# Meeting a Mixed Surface: A Minibinder against a Universal Stress Protein

The target is a universal stress protein from *Lignipirellula cremea*; the sequence shown may be one domain of it. Its binding site poses a mixed chemical problem. A greasy strand containing Leu154 and Ile156 runs into two arginines, Arg157 and Arg158. Nearby lie the acids Asp23, Glu44, Asp121 and Glu143, and a loop from Phe19 to Asp23. A binder must bury oil against oil while giving each charge a suitable partner.

The structures and binding effects described here are all computed: plausible guesses from a structure prediction model, with nothing measured.

Target sequence: MPGSAVLSPRLLLSNKMSFTSPDRVLVPVDFSEESIQAVDSALEVVQSPENIWVIHVLGSISSVEPGVVWQVIDDGVRIQHTEEALQQRLADPRYQGLHRHVVVGDPGHCIAEFAAEENMDLIMLPSHGRTGFNRLLLGSVAERVVRLAHCPVLVIRR

The starting minibinder has 72 residues. Its strand 2 pairs with the target's edge strand, while helices 1 and 2 cover the neighboring surface.

Starting design: MIEFKISPNETMILRFGERLTERFMRLKSKVEKGEATEEERRAYYKIISGTIHIIKYPLRKIAEAEAEAARQ

Predicted complex (target, then binder):
Amino acid sequence: MPGSAVLSPRLLLSNKMSFTSPDRVLVPVDFSEESIQAVDSALEVVQSPENIWVIHVLGSISSVEPGVVWQVIDDGVRIQHTEEALQQRLADPRYQGLHRHVVVGDPGHCIAEFAAEENMDLIMLPSHGRTGFNRLLLGSVAERVVRLAHCPVLVIRR
Amino acid sequence: MIEFKISPNETMILRFGERLTERFMRLKSKVEKGEATEEERRAYYKIISGTIHIIKYPLRKIAEAEAEAARQ
Repeated sequence: MPGSAVLSPRLLLSNKMSFTSPDRVLVPVDFSEESIQAVDSALEVVQSPENIWVIHVLGSISSVEPGVVWQVIDDGVRIQHTEEALQQRLADPRYQGLHRHVVVGDPGHCIAEFAAEENMDLIMLPSHGRTGFNRLLLGSVAERVVRLAHCPVLVIRR
Repeated sequence: MIEFKISPNETMILRFGERLTERFMRLKSKVEKGEATEEERRAYYKIISGTIHIIKYPLRKIAEAEAEAARQ
């Protein structure tokens, strides 16, 4: 058997290469317009909303804070409320079929880890989240995701 | 990294981190030596074809922005 591993140029350029399009695209969301715009951009990249995973990372709450102590035993409540908010934010029929996930932890780490564990082909994210758009700087979460990711990252700076 | 200037107010930046670059170079070496498994060969070419597909999107956005500017 020949040991050639080179894929033919004709196969790479044909419409049948649709099986090589990103099948699993991860879009981190922090409820900002910029993060939702990134979801809309992902819809233009994939063949179906079912090829998009949306993830939101809730920050860890310190157990030494008095109010947090009463809620610490039920991160499930925080997750459930956030999942409901995310579903409402993405209620438009154009999003029907996409996957939604909420996790607790450090955003950069959680996003990169989820992408690796779930075999994401691409991560799409804005350069900045809720605090404003900075066209000259890449946000700390985005830089951390790029460093840790096992797949390409497309950063959208508006 | 590959930077795509869509319009004065929009840029897309395709980034390949250290982990992906390391994996890709490892796969590339095995494929070129004829030592890759079938799974490793598929992974290598999936990265290449996936990148080509991903790049088409910002290129399309550039063309759309140029067409819009021409109408003004």

## Helix 2 beside Asp121

The first mutant carries p.Lys46Arg. On the binder's helix 2, Lys46 forms a salt bridge with the target's Asp121. The mutation is expected to leave binding as is, so the starting design remains the current lead. Arg46 shows no steady contact in the model, although it keeps the positive charge. The contacts alone do not explain why losing the bridge costs nothing.

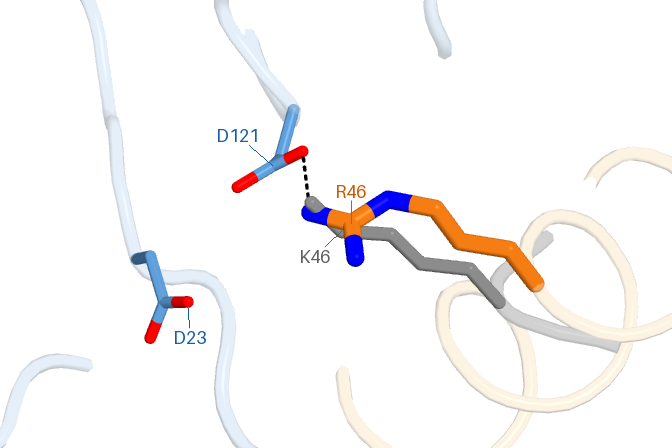
Close-up of p.Lys46Arg with the target's Asp23 and Asp121; the old side chain is gray, the new one orange and the target's residues blue. Only one of the repeated predictions is pictured each time, with dashes for its possible hydrogen bonds; the text counts only contacts that most of the models share.

One helical turn further on, the next mutation is p.Gly50Asn. Gly50 has no steady contact with the target. The Asn50 variant is predicted to bind the target better, and it becomes the current lead. Asn50 hydrogen-bonds to Asp121 and packs against it. The likely reason is that asparagine brings a polar side chain to a polar neighbor, where glycine has none to offer.

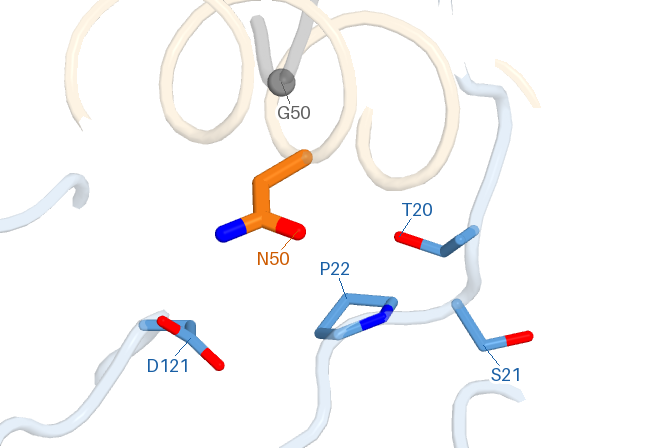
Close-up of p.Gly50Asn with the target's Thr20, Ser21, Pro22 and Asp121.

## Strand 2, strand 1 and the loop that follows

In strand 2 of the binder, Leu14 rests on the target's Leu154. The mutation here is p.Leu14His. Variant p.Leu14His, scored against the target: a large predicted loss in affinity. The current lead stands. His14 makes only slight contact with Val153 and Leu154, and elsewhere Phe16 loses its packing on Pro152. A plausible reason is that the more polar histidine is a poor substitute for leucine against a greasy surface.

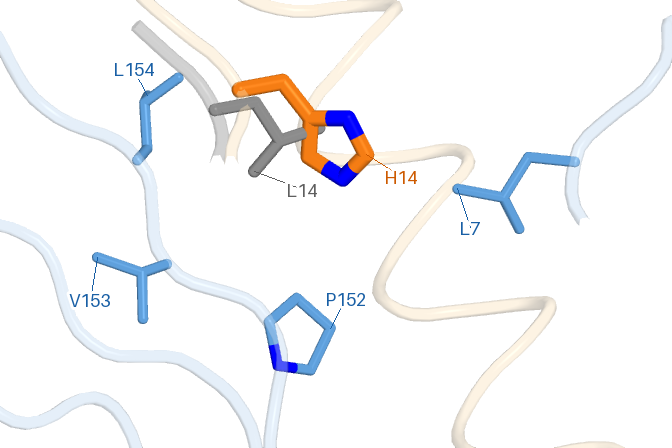
Close-up of p.Leu14His with the target's Leu7, Pro152, Val153 and Leu154.

Glu3, in strand 1, forms a salt bridge with the target's Arg157. The mutant carries p.Glu3His. The predicted affinity conferred by this mutation equals that of the current lead, which is kept. His3 has no steady contact, but the binder's His53 gains contacts with Phe19 and Thr20. Those gains may offset the lost bridge, though the model cannot separate the two effects.

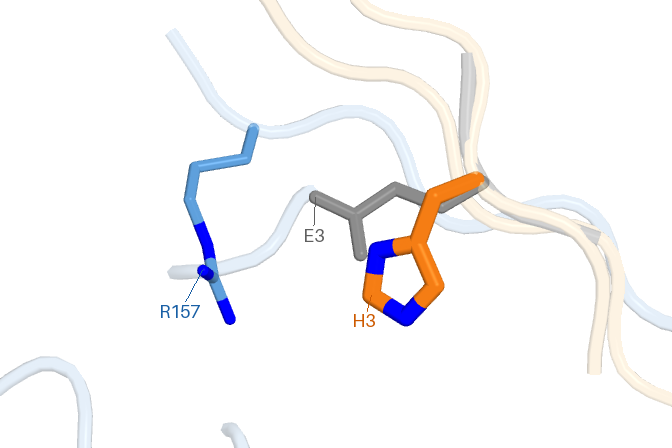
Close-up of p.Glu3His with the target's Arg157.

Phe16 sits in the loop after strand 2 and packs on the target's Pro152. The mutation is p.Phe16Met. It probably makes no difference to binding, and the lead is unchanged. Met16 finds no steady contact, and Leu14 also loses its packing on Leu154 in this model. Methionine is still hydrophobic, which may be enough at this position.

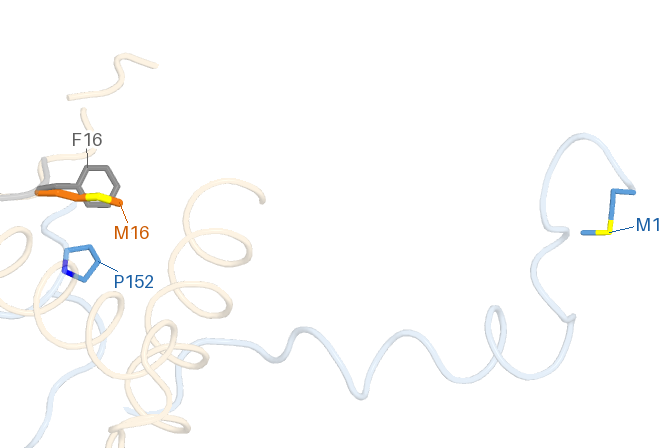
Close-up of p.Phe16Met with the target's Met1 and Pro152.

## The far end of helix 2 and the center of strand 2

Lys61, toward the end of helix 2, forms a salt bridge with the target's Glu44. The next mutation is p.Lys61Tyr. p.Lys61Tyr / the target: predicted unfavorable. The design with Lys61 goes forward. Tyr61 has no steady contact, and several contacts shift elsewhere. The simplest inference is that neutral tyrosine cannot replace lysine's charge pairing with Glu44.

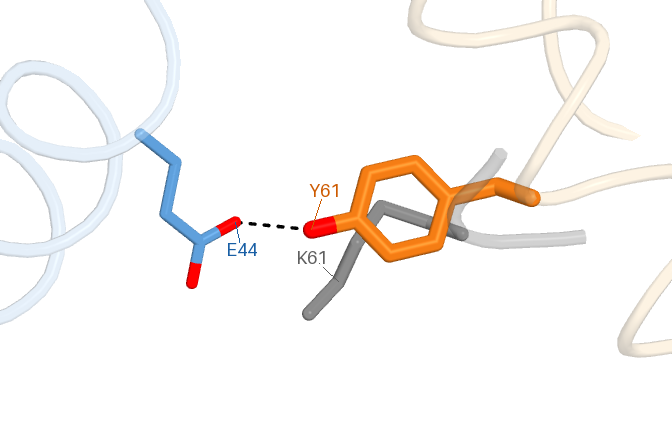
Close-up of p.Lys61Tyr with the target's Glu44.

Met12 lies in strand 2, against the target's Leu154 and Ile156. The mutant carries p.Met12Lys. This mutation is expected to weaken binding severely, and the current lead keeps its methionine. The model finds no placement of the variant that it trusts, so no new contacts can be read. Probably a positive charge is unwelcome where methionine had met two hydrophobic residues.

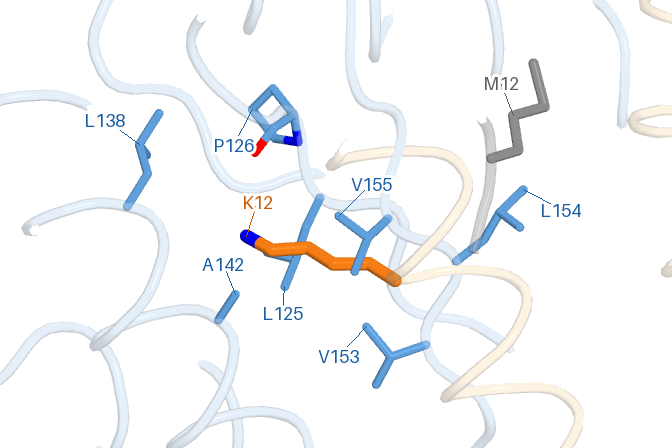
Close-up of p.Met12Lys, with the variant laid onto the earlier design's pose, and the target's Leu125, Pro126, Leu138, Ala142, Val153, Leu154 and Val155.

Back at the Lys61–Glu44 pair, the mutation is p.Lys61Glu, which reverses the binder's charge. The Glu61 variant is predicted to bind the target worse, and Lys61 is retained. Glu61 pairs with the target's Arg158 instead, while Glu10 loses its own salt bridge to that arginine. A likely reason is that the new acid repels Glu44 and competes with Glu10, rather than adding a net attraction.

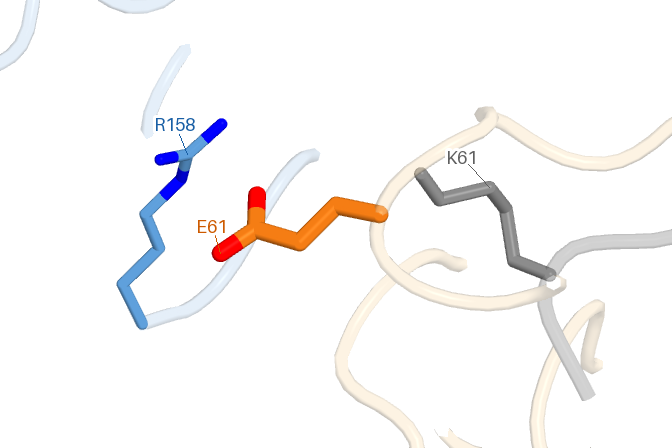
Close-up of p.Lys61Glu, with the old binder laid onto the new pose, and the target's Arg158.

## The inner and outer faces of the helices

The mutation p.Lys46Arg now returns, this time beside Asn50. In the current lead, Lys46 forms salt bridges with both Asp23 and Asp121 of the target. Variant p.Lys46Arg, scored against the target: no predicted change in affinity. Lysine stays in the lead. Arg46 keeps both bridges, as expected when one positively charged side chain replaces another.

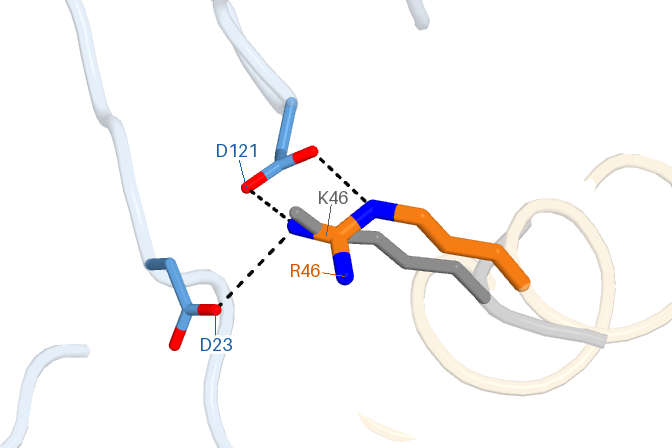
Close-up of p.Lys46Arg with the target's Asp23 and Asp121.

Phe24, on helix 1, has no steady contact with the target. The mutation is p.Phe24Thr. The affinity conferred by it is predicted to equal that of the current lead, which carries on unaltered. Thr24 likewise touches nothing steadily, although His53 gains packing on Thr20. A side chain that makes little contact probably has little binding to lose.

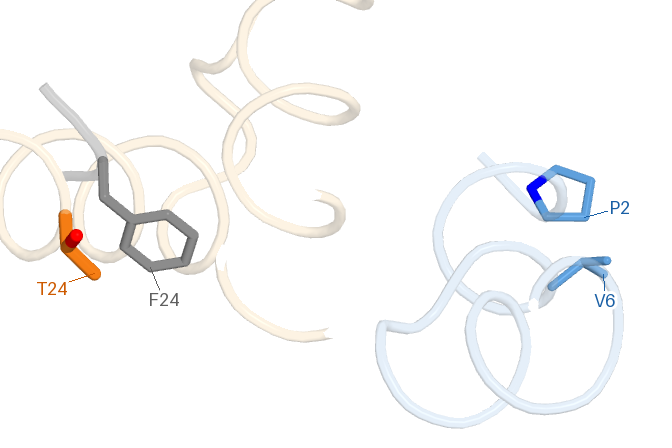
Close-up of p.Phe24Thr with the target's Pro2 and Val6.

Ile55, on helix 2, only grazes the target's Leu7. The mutant carries p.Ile55Met. This swap probably makes no difference to binding, and the lead retains isoleucine. Met55 has no steady contact. Both side chains are hydrophobic, and neither appears to be a main anchor.

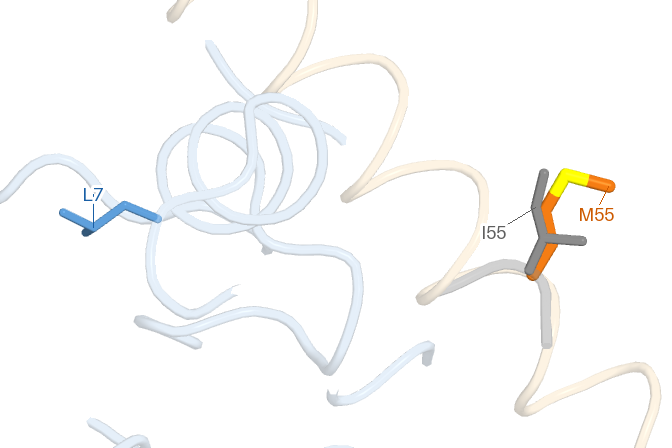
Close-up of p.Ile55Met with the target's Leu7.

## The arginine edge

Glu10, in strand 2, packs on the target's Arg158 and forms a salt bridge with it. The mutation is p.Glu10Asp, which keeps the negative charge but shortens the side chain. p.Glu10Asp / the target: predicted unfavorable. Glutamate remains in the lead. Asp10 makes only marginal contact with Arg157 and Arg158, and Asn50 trades Asp121 for Thr20. The shorter acid probably falls short of a good salt bridge.

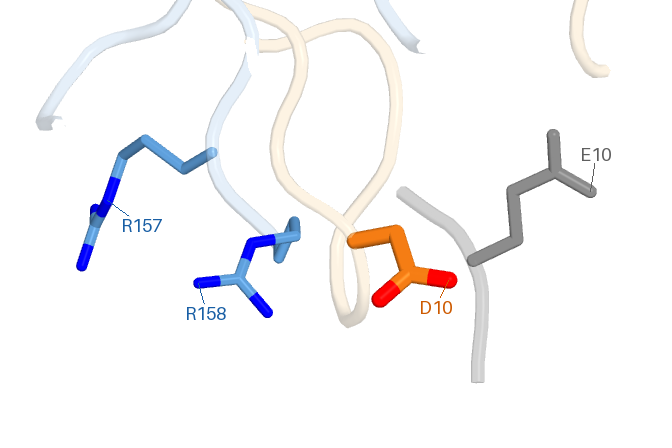
Close-up of p.Glu10Asp, with the old binder laid onto the new pose, and the target's Arg157 and Arg158.

## Helix 2 against the Phe19–Pro22 loop

His53, on helix 2, packs on the target's Ser21 and Pro22, and its side chain hydrogen-bonds to the backbone of Val45. The mutation is p.His53Tyr. It is expected to improve binding, and the mutant becomes the current lead. Tyr53 keeps those contacts and also packs on Phe19, Thr20 and Val45. Its larger aromatic side chain probably covers more of this surface, even though Glu3 loses its bridge to Arg157.

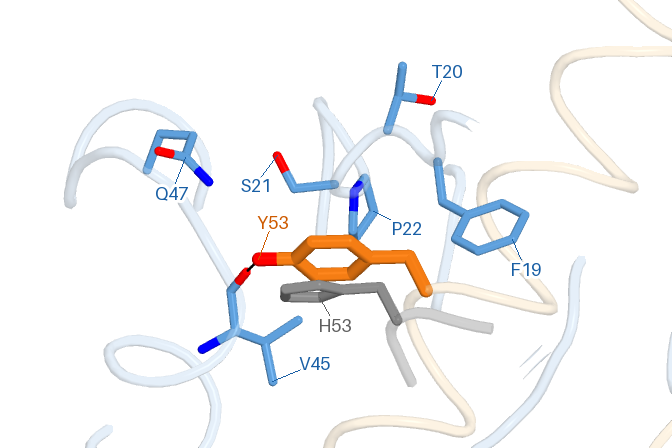
Close-up of p.His53Tyr with the target's Phe19, Thr20, Ser21, Pro22, Val45 and Gln47.

The next mutation, p.Tyr53Phe, removes only the hydroxyl group from that new side chain. The Phe53 variant is predicted to bind the target about as well, and Tyr53 stays in the lead. Phe53 still packs on Thr20, Ser21 and Pro22, but loses the hydrogen bond to Val45. This suggests that the aromatic ring matters more than the hydroxyl.

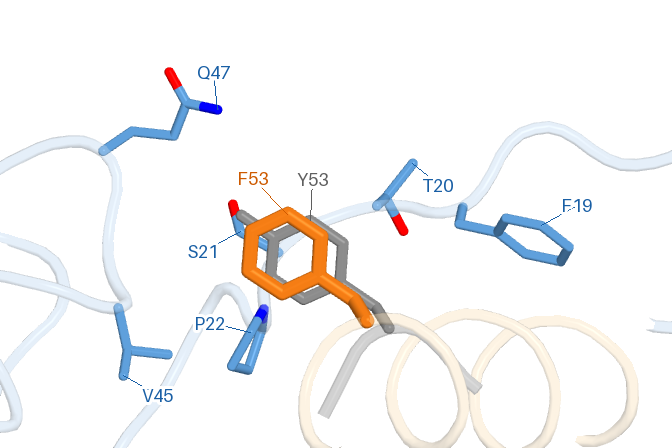
Close-up of p.Tyr53Phe with the target's Phe19, Thr20, Ser21, Pro22, Val45 and Gln47.

With Tyr53 in place, p.Ile55Met is tried again. Ile55 now has no steady contact with the target. Variant p.Ile55Met, scored against the target: no predicted change in affinity. Isoleucine is kept. Met55 also lacks a steady contact, and Tyr53 loses its hydrogen bond to Val45. One hydrophobic side chain has again replaced another at a position with little contact.

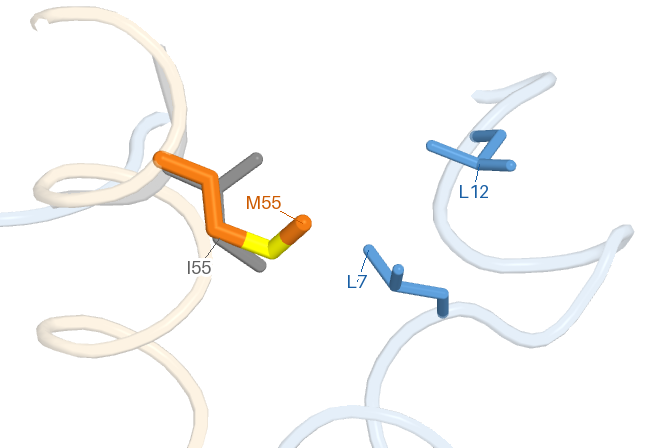
Close-up of p.Ile55Met with the target's Leu7 and Leu12.

Ile52, on helix 2, packs on the target's Val6, Leu12 and Phe19. The mutation is p.Ile52Val. The affinity it confers is predicted to equal that of the current lead, so Ile52 remains. Val52 still packs on Leu12 and Phe19, while Phe24 and Ile48 now reach Val6. The slightly smaller side chain probably preserves enough of the greasy contact.

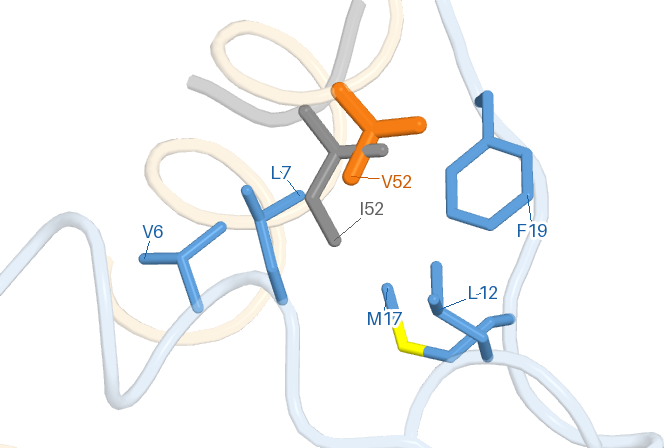
Close-up of p.Ile52Val with the target's Val6, Leu7, Leu12, Met17 and Phe19.

Lys56, also on helix 2, packs on the target's Phe19. The mutant carries p.Lys56Ile. The mutation probably makes no difference to binding, and the lead retains lysine. Ile56 has no steady contact, but Tyr57 gains a hydrogen bond to Glu44 and packing on Leu154. These gains may balance the loss, though the contacts do not settle the matter.

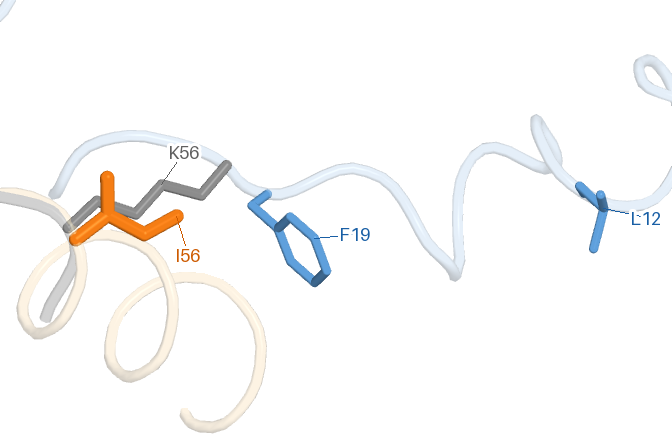
Close-up of p.Lys56Ile with the target's Leu12 and Phe19.

## The assembled interface

The best design overall combines p.Gly50Asn and p.His53Tyr, and is predicted to bind far better than the starting design. In its final model, Asn50 contacts Thr20, Ser21 and Pro22 rather than Asp121, while Lys46 pairs with Asp23 and Asp121.

Final design: MIEFKISPNETMILRFGERLTERFMRLKSKVEKGEATEEERRAYYKIISNTIYIIKYPLRKIAEAEAEAARQ

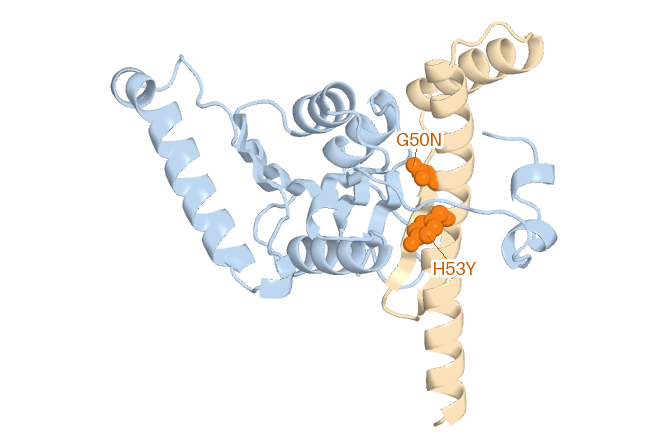
The whole final complex, with the target pale blue, the binder pale orange and the side chains that differ from the start as orange spheres.

## What this target wants from a binder

The predictions favor a hydrophobic center in strand 2. Met12 and Leu14 face the target's Leu154, and lysine at position 12 or histidine at position 14 is heavily penalized. At the edges, charge must match. Position 10 favors glutamate, whose reach to Arg158 aspartate does not reproduce. Position 61 favors lysine opposite Glu44; neither tyrosine nor glutamate replaces it.

Against the Phe19–Pro22 loop, position 53 favors a large aromatic side chain, with tyrosine and phenylalanine predicted to be equivalent. Position 50 favors asparagine over glycine, though its modelled partners shift between Asp121 and the loop. Position 46 accepts lysine or arginine.

Positions 3, 16, 24, 52, 55 and 56 tolerate the single substitutions tried, which does not show that they would tolerate any other, or several together. The main things to avoid are polar or charged side chains in the greasy center, and acids that are too short or placed beside Glu44.